# Fitting a minibinder to a bacterial PD(D/E)XK endonuclease domain

A methionine on one of the target's strands sits among side chains from all three helices of an 84-residue minibinder. The target is a bacterial PD(D/E)XK endonuclease domain-containing protein, and the site extends from that strand to a tyrosine-rich helix. All structures and outcomes here are computed predictions, not laboratory measurements.

Target sequence: MGNIGLYYVSYRLSQLGWNVMPTARNAKGIDLIAYSLEGPSYVGIQVKSLSKRNAVPLGTNLNKITGDYWVIVYRVVDNPVAFVMTPNEVKQLATRTERSNRVSYWLEPKHYDVDQFRGVWCRIKAQ

Starting binder: LPAAVRYYLSLSAADFEREFAAILRDQERSERRALRYLDALGITDSGGTDDPDVMTPRVLRKGFRVERRQSYNVYQALLRRINQ

Backbone model:
Amino acid sequence: MGNIGLYYVSYRLSQLGWNVMPTARNAKGIDLIAYSLEGPSYVGIQVKSLSKRNAVPLGTNLNKITGDYWVIVYRVVDNPVAFVMTPNEVKQLATRTERSNRVSYWLEPKHYDVDQFRGVWCRIKAQ
Amino acid sequence: LPAAVRYYLSLSAADFEREFAAILRDQERSERRALRYLDALGITDSGGTDDPDVMTPRVLRKGFRVERRQSYNVYQALLRRINQ
Repeated sequence: MGNIGLYYVSYRLSQLGWNVMPTARNAKGIDLIAYSLEGPSYVGIQVKSLSKRNAVPLGTNLNKITGDYWVIVYRVVDNPVAFVMTPNEVKQLATRTERSNRVSYWLEPKHYDVDQFRGVWCRIKAQ
Repeated sequence: LPAAVRYYLSLSAADFEREFAAILRDQERSERRALRYLDALGITDSGGTDDPDVMTPRVLRKGFRVERRQSYNVYQALLRRINQ
């Protein structure tokens, strides 16, 4: 499932003119490097693949959410839907949960599955 | 620069070449896994579409060919910076 989601994002970006290389073995928390020949410029992208419209686990420390863009994709085989966000937007929209003195963060579908982010591949730009 | 780019630029050319070989092997494994997954679901080629929202074996194979070519472009760009 995750492999197909990463491929899907790669392919959509390639259709828009990016040269895209996946990293090996989760290089520094970035799944894809997108490269523009016209810069040159590099953009680091993290991809979260989901089988269903579920919350994305963000861990216990929001400061570890890095990269230039976060792309969430669900239903990757059957009518995939993608959401293009930034790390700052992910952190700002995170839901904090506390259970038995343990804190965790989640990005809920009600916060990412919105028109602002849905299918907006053009948000991904070189700086 | 993205952290992954800084990491690759910190490697020797020989080490980065080894990393790129690993990236290519991962792409091949991913393609095989994805094709097996489609086969298990009974998804076949049912026309001549190149729409990535219609995930068929033909679309998948084409996409992985493109990904390999584009990965080489990024690799060459980074390798040039390592060797400067």

Each trial mutates the template, meaning the best binder so far.

## The target's strands and neighbouring helix

Problem: What happens to binding if we go with A4Y and D53Y?

Solution: Predicted binding gets much weaker. In binder helix 1, Y4 gains hydrogen bonds to target D68 and the backbone of Y42 and G44, but binder P2 loses its place against that strand. In the binder loop, Y53 hydrogen-bonds to target R12, giving up aspartate's salt bridge there and its hydrogen bond to target Y8. Either mutation could be responsible.

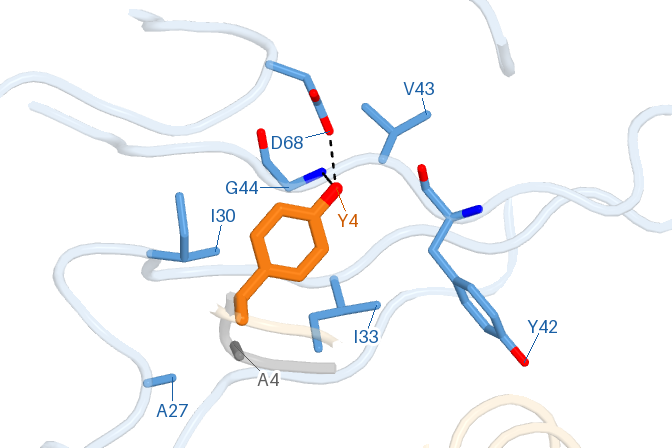
A4Y near target I30, I33, Y42 and D68, with the old side chain gray, the new one orange and target residues blue. Throughout, dashed lines are the polar contacts of just the one model drawn; some don't hold up in repeat predictions, and the text doesn't count them.

Problem: Would ordering S71E give me a better binder than I have now?

Solution: No, a much worse one is predicted. S71, in binder helix 3, hydrogen-bonds to the backbone of target V20 and touches M21. With glutamate, the binder cannot be placed reliably, perhaps because a long, charged side chain does not fit so close to the strand.

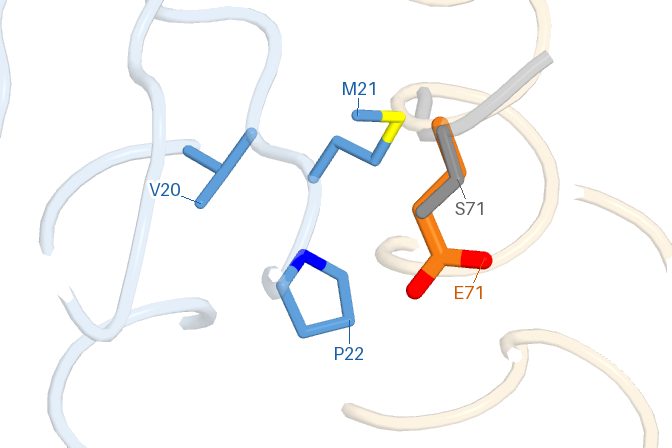
S71E beside target V20, M21 and P22.

Problem: Would you expect P52L with K62W to destabilise the complex?

Solution: No, stability likely stays about the same. Binder loop residue 52 keeps its contact with target Y11, and W62 in helix 3 rests against that ring, which lysine only grazes. Binder L38 also reaches target V77, but binder D53 loses its hydrogen bond to target Y8. The gains and loss may cancel, and neither mutation is kept.

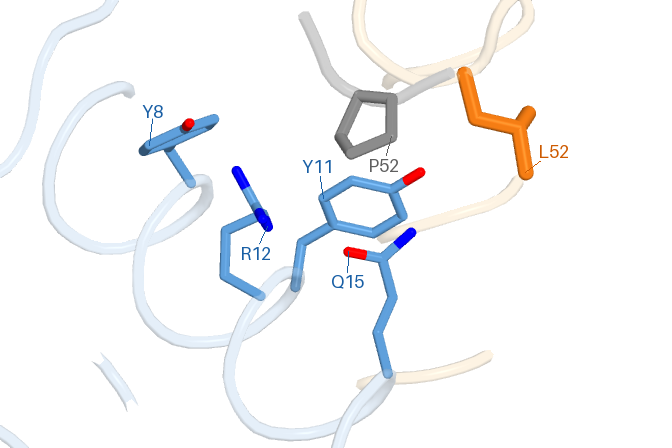
P52L with target Y8, Y11 and R12.

Problem: Does N73H strengthen or weaken the complex?

Solution: It does neither in the prediction. Histidine in binder helix 3 still touches target N19 but lacks asparagine's hydrogen bond to it, while binder L38 gains contact with target V77. That bond seems dispensable, though the template keeps N73.

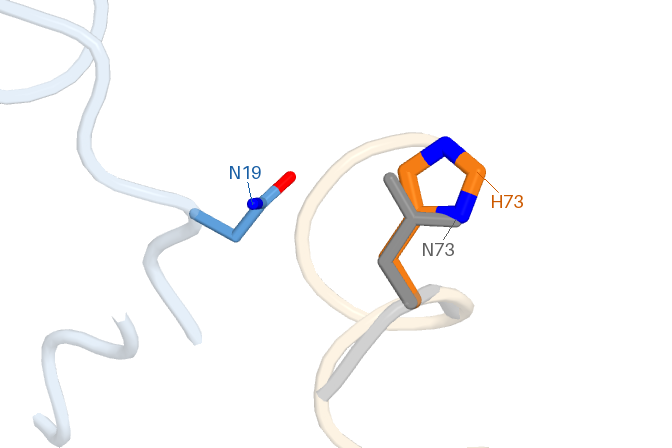
N73H beside target N19.

Problem: Is K62F with V74M harmful or helpful?

Solution: Very harmful, the prediction suggests. In binder helix 3, V74 covers target N19, V20 and M21. Methionine leaves N19 and stretches to target I33, A34, Y35 and Y42, while binder N73 and A77 lose their packing against target N19 and Y35. The longer chain may wedge the helix away, although F62, which loses lysine's light touch on target Y11, could contribute.

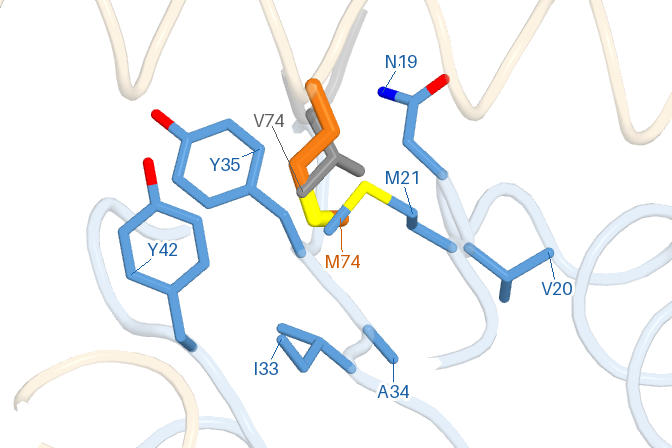
V74M among target N19, M21, I33, Y35 and Y42.

Problem: Does Y8S with L60F favour binding or disfavour it?

Solution: It strongly disfavours predicted binding. Binder Y8, in helix 1, lies against target M21, T23 and I33 and hydrogen-bonds to the backbone of A24. Binder L60, in helix 3, meets target Y7. The variant has no dependable placement. Serine probably leaves a gap, but the effect of the bulkier F60 cannot be separated out.

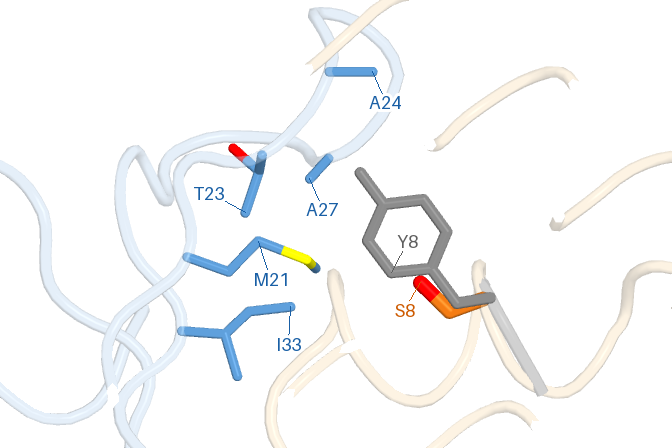
Y8S with target M21, T23, A24 and I33.

Problem: What happens to binding with I23F and L41M?

Solution: It is expected to get much weaker. In binder helix 2, I23 fits against target M21 and A24, while L41 only brushes target V77. No convincing arrangement of the complex emerges after mutation. Crowding by phenylalanine near target M21 is plausible, but neither change is tested alone.

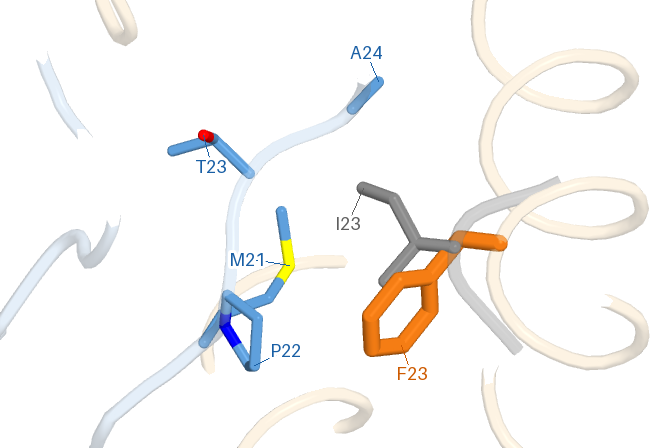
I23F beside target M21, P22, T23 and A24.

Problem: Would ordering Q70L with A77W give me a better binder?

Solution: No, the prediction is a worse binder. In binder helix 3, L70 retains contact with target S14 and N19 and adds V20, but cannot make glutamine's hydrogen bond to the backbone of target W18. W77 meets target Y35, as alanine already does. The lost bond may outweigh the added packing, including that of binder L38 against target V77. The starting design remains the template.

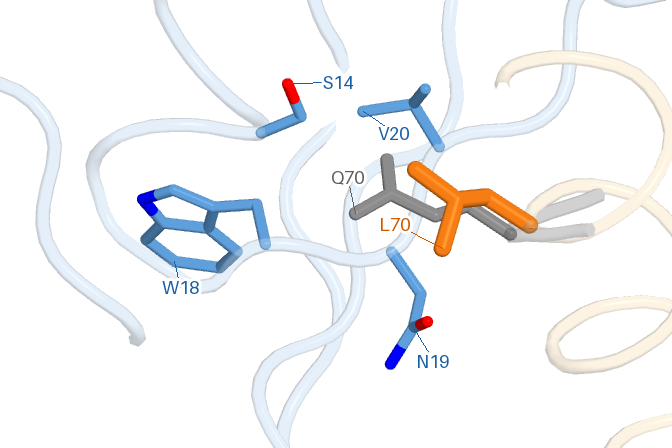
Q70L with target S14, W18, N19 and V20.

## Around the target's tyrosine-rich helix

Problem: Would you expect E67S to destabilise the complex?

Solution: No, the complex is likely stabilised. Glutamate in binder helix 3 lies against target P22 with no salt bridge to the target. Serine contacts target Y7 instead, and binder Q27 now reaches that ring too. A small, neutral residue may let the surfaces settle together without burying a charge. E67S joins the template.

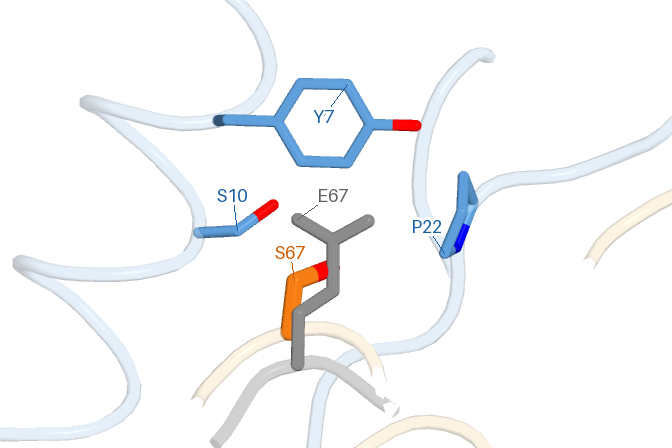
E67S near target Y7, S10 and P22.

Problem: Does Y37R strengthen or weaken the complex?

Solution: Neither, as modelled. Y37 in binder helix 2 covers target M1, I4 and V77, whereas arginine only skims M1. Around target Y7, binder Q27 and S67 lose contact, while binder L60 gains it and the V59 backbone adds a hydrogen bond. This exchange may compensate, and the template is unchanged.

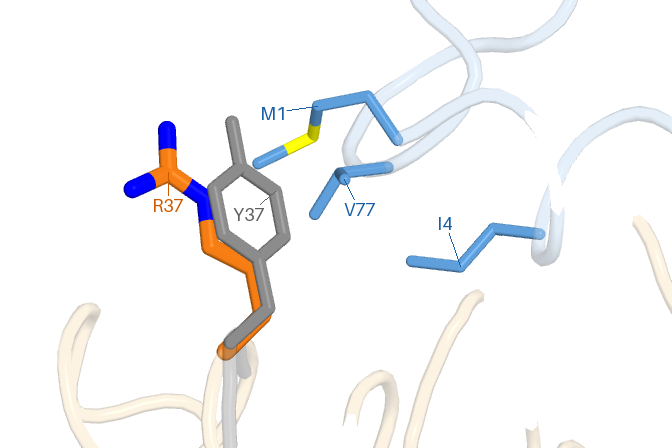
Y37R with target M1, I4 and V77.

Problem: Is D53M harmful or helpful?

Solution: Very harmful to predicted binding. The binder loop loses its salt bridge with target R12 and hydrogen bond to target Y8, and methionine finds no lasting partner. The binder shifts, separating its I23 from target M21 and its Y37 from target V77. Aspartate's charge and short reach probably anchor the loop, which also fits the trial containing D53Y.

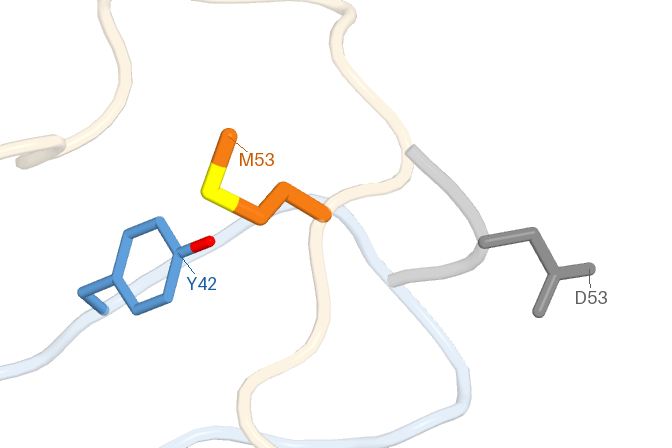
D53M in an overlay of the two binders, with target Y42.

Problem: Does F20Y with M55I favour binding or disfavour it?

Solution: It is predicted to disfavour binding sharply. In the template, F20 in helix 2 touches target M21, and loop residue M55 lies among target I4, Y8 and V77. The variant's position on the target is uncertain. A hydroxyl beside target M21 or a branched side chain in the loop could each disturb the fit.

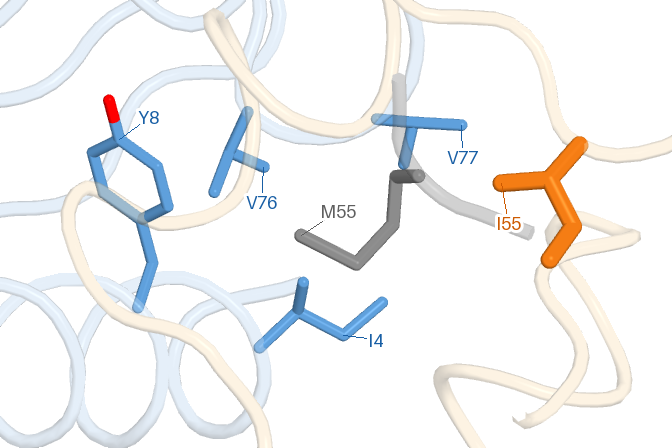
M55I in an overlay with target I4, Y8, V76 and V77.

Problem: What happens to binding if we choose P52F and G63L?

Solution: Computed binding gets far weaker. Binder P52 rests on target Y11, which G63 in helix 3 scarcely reaches. The mutated binder has no reliable docking position, so its contacts cannot explain the result. Two larger side chains may compete for room at that tyrosine, or the loop may be reshaped.

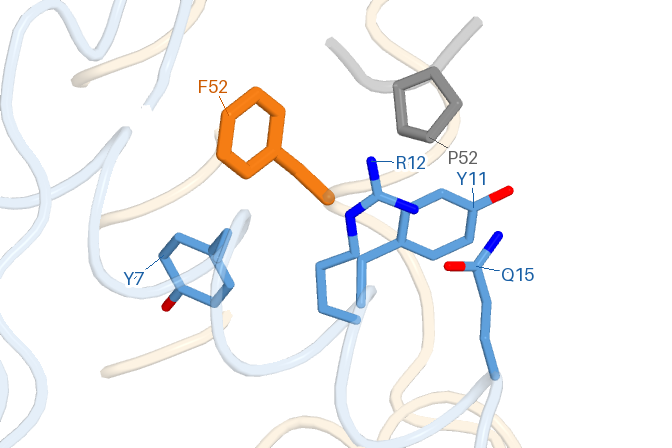
P52F in an overlay with target Y7, Y11, R12 and Q15.

Problem: Would ordering A34L with G63M give me a better binder than I have now?

Solution: Yes, a better binder is predicted. M63 extends from binder helix 3 to target Y7, Y8 and Y11, where glycine offers almost nothing, and binder K62 also settles against Y11. In helix 2, L34 keeps alanine's contact with target I4, while binder Y37 loses its own. Flexible, nonpolar methionine plausibly suits these aromatic rings, but the credit belongs to the pair. Both join E67S in the template.

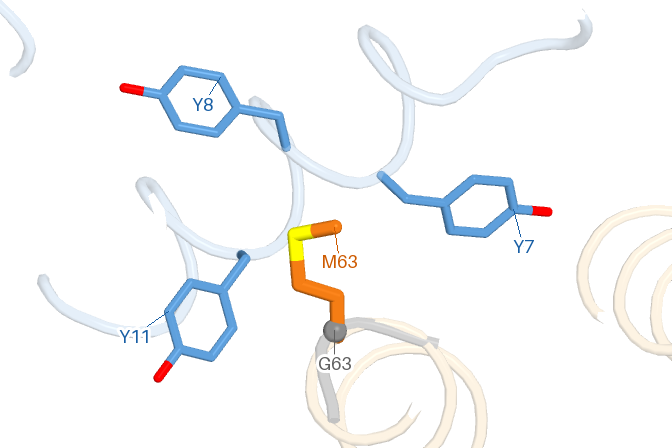
G63M with target Y7, Y8 and Y11.

Problem: Would you expect A3R with M55F to destabilise the complex?

Solution: Yes, it is likely much less stable. In the binder loop, F55 keeps methionine's contacts with target I4 and V77 and adds Y8, V76 and P80. However, binder P2, I23 and Y37 lose target V43, T23 and M1, respectively. Position 3 in helix 1 merely trades a faint touch on target I30 for one on K28. The rigid ring may push the binder out of alignment, or arginine may be repelled by that lysine.

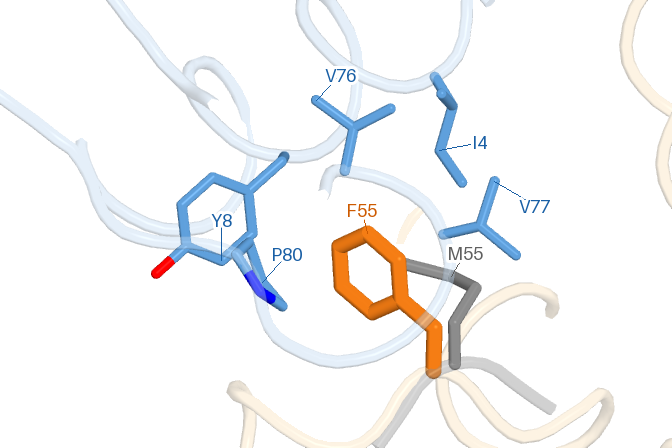
M55F among target I4, Y8, V76, V77 and P80.

Problem: Does L34K strengthen or weaken the complex?

Solution: It greatly weakens the modelled complex. L34 in binder helix 2 sits against target I4, and with lysine no trustworthy placement is found. Alanine and leucine both make this contact, suggesting that it accepts different nonpolar sizes but resists a positive charge.

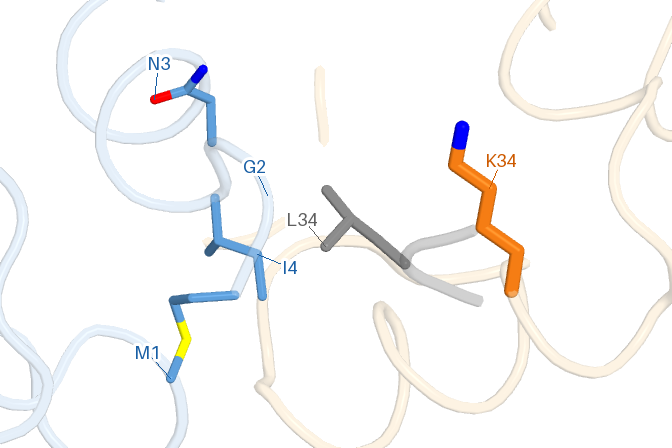
L34K in an overlay with target M1, G2, N3 and I4.

## The central methionine and the rim

Problem: Is Y8W with Q70I harmful or helpful?

Solution: Very harmful, according to the prediction. Binder W8 still touches target M21 but loses tyrosine's contact with I33 and hydrogen bond to the A24 backbone. Binder I70 keeps target V20 and exchanges N19 for S10 and S14. Binder A4 and Y7 gain target T23 and A24, while binder I23 and Q27 lose target T23 and P22. Tyrosine's shape and hydroxyl may matter, although both trials at position 8 include another mutation.

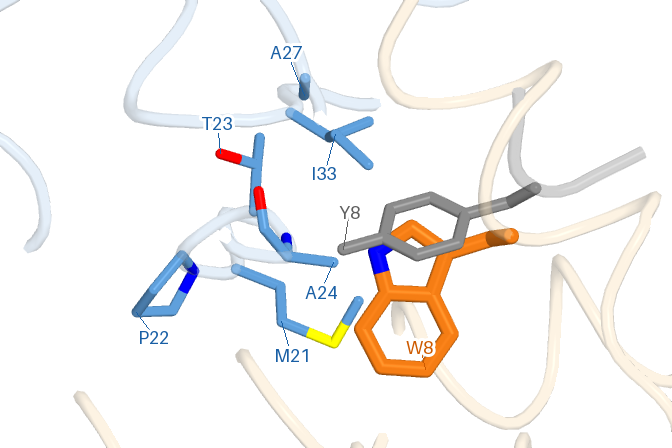
Y8W near target M21, T23, A24 and I33.

Problem: Does Y37L favour binding or disfavour it?

Solution: Neither, it seems from the prediction. Tyrosine in binder helix 2 lies against target M1 and V77, which the shorter leucine hardly reaches. That packing apparently contributes little, and the template stays as it is.

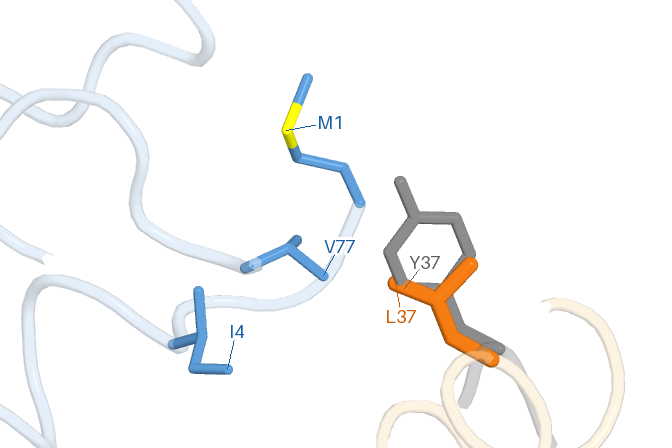
Y37L beside target M1, I4 and V77.

Problem: What happens to binding if we go with Y37E and V66Y?

Solution: Very little; predicted binding is roughly unchanged. Binder E37 lets go of target M1 and V77, while Y66 in helix 3 touches target Y11 as valine does. Binder L38 and L41 now reach target V77, possibly making up the loss, and binder L34 replaces Q27 against target Y7. Neither mutation is carried forward.

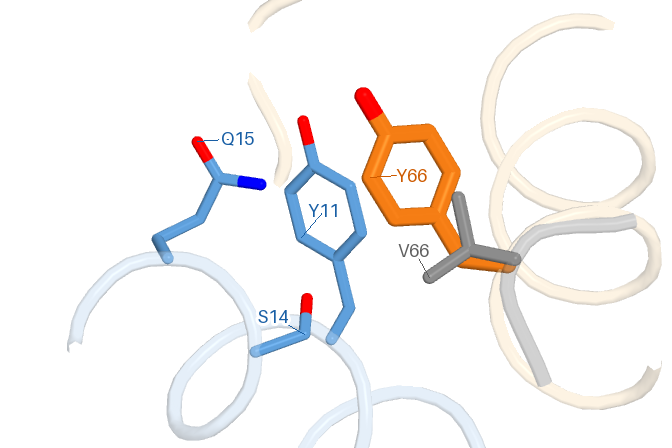
V66Y with target Y11, S14 and Q15.

## The whole interface

The best design overall carries A34L, G63M and E67S, and is predicted to be far better than the start, with a confidently modelled interface.

Final binder: LPAAVRYYLSLSAADFEREFAAILRDQERSERRLLRYLDALGITDSGGTDDPDVMTPRVLRKMFRVSRRQSYNVYQALLRRINQ

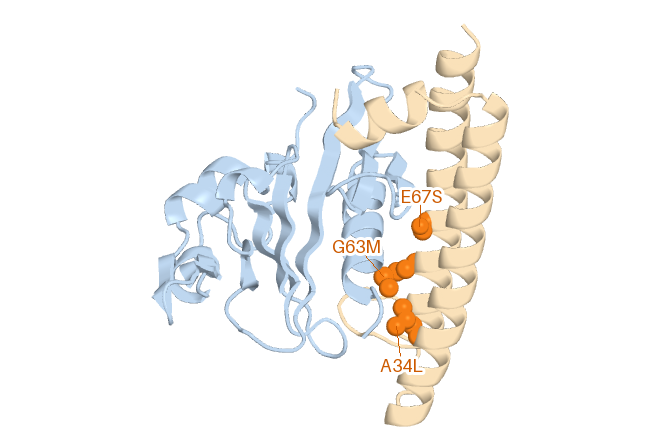
The final complex, with the target pale blue, the binder pale orange and the side chains from A34L, G63M and E67S as orange spheres.

The predictions favour a close, largely nonpolar fit around target M21, supplied by binder Y8, F20, I23 and V74, with small S71 against the strand and Y8 bonded to the target's A24 backbone. Binder P2, A4 and V5 extend this surface over target I33 and Y42. Designs with larger residues at 4, 8, 20, 23, 71 or 74 fare poorly, although only the change at 71 is tested alone.

Along the target helix, the predictions favour aspartate at binder position 53 for target R12 and Y8, a nonpolar residue at 34 for target I4, and a small, neutral one at 67 beside target Y7. Methionine at 63, introduced together with L34, suits the target's tyrosines, and methionine also remains the best-supported choice at 55. Binder positions 37 and 73, and probably 66, are more forgiving.

The changes to avoid are lysine at 34, glutamate at 71, removal of the D53 salt bridge, and extra bulk that gains local contacts while pulling neighbouring residues off the target.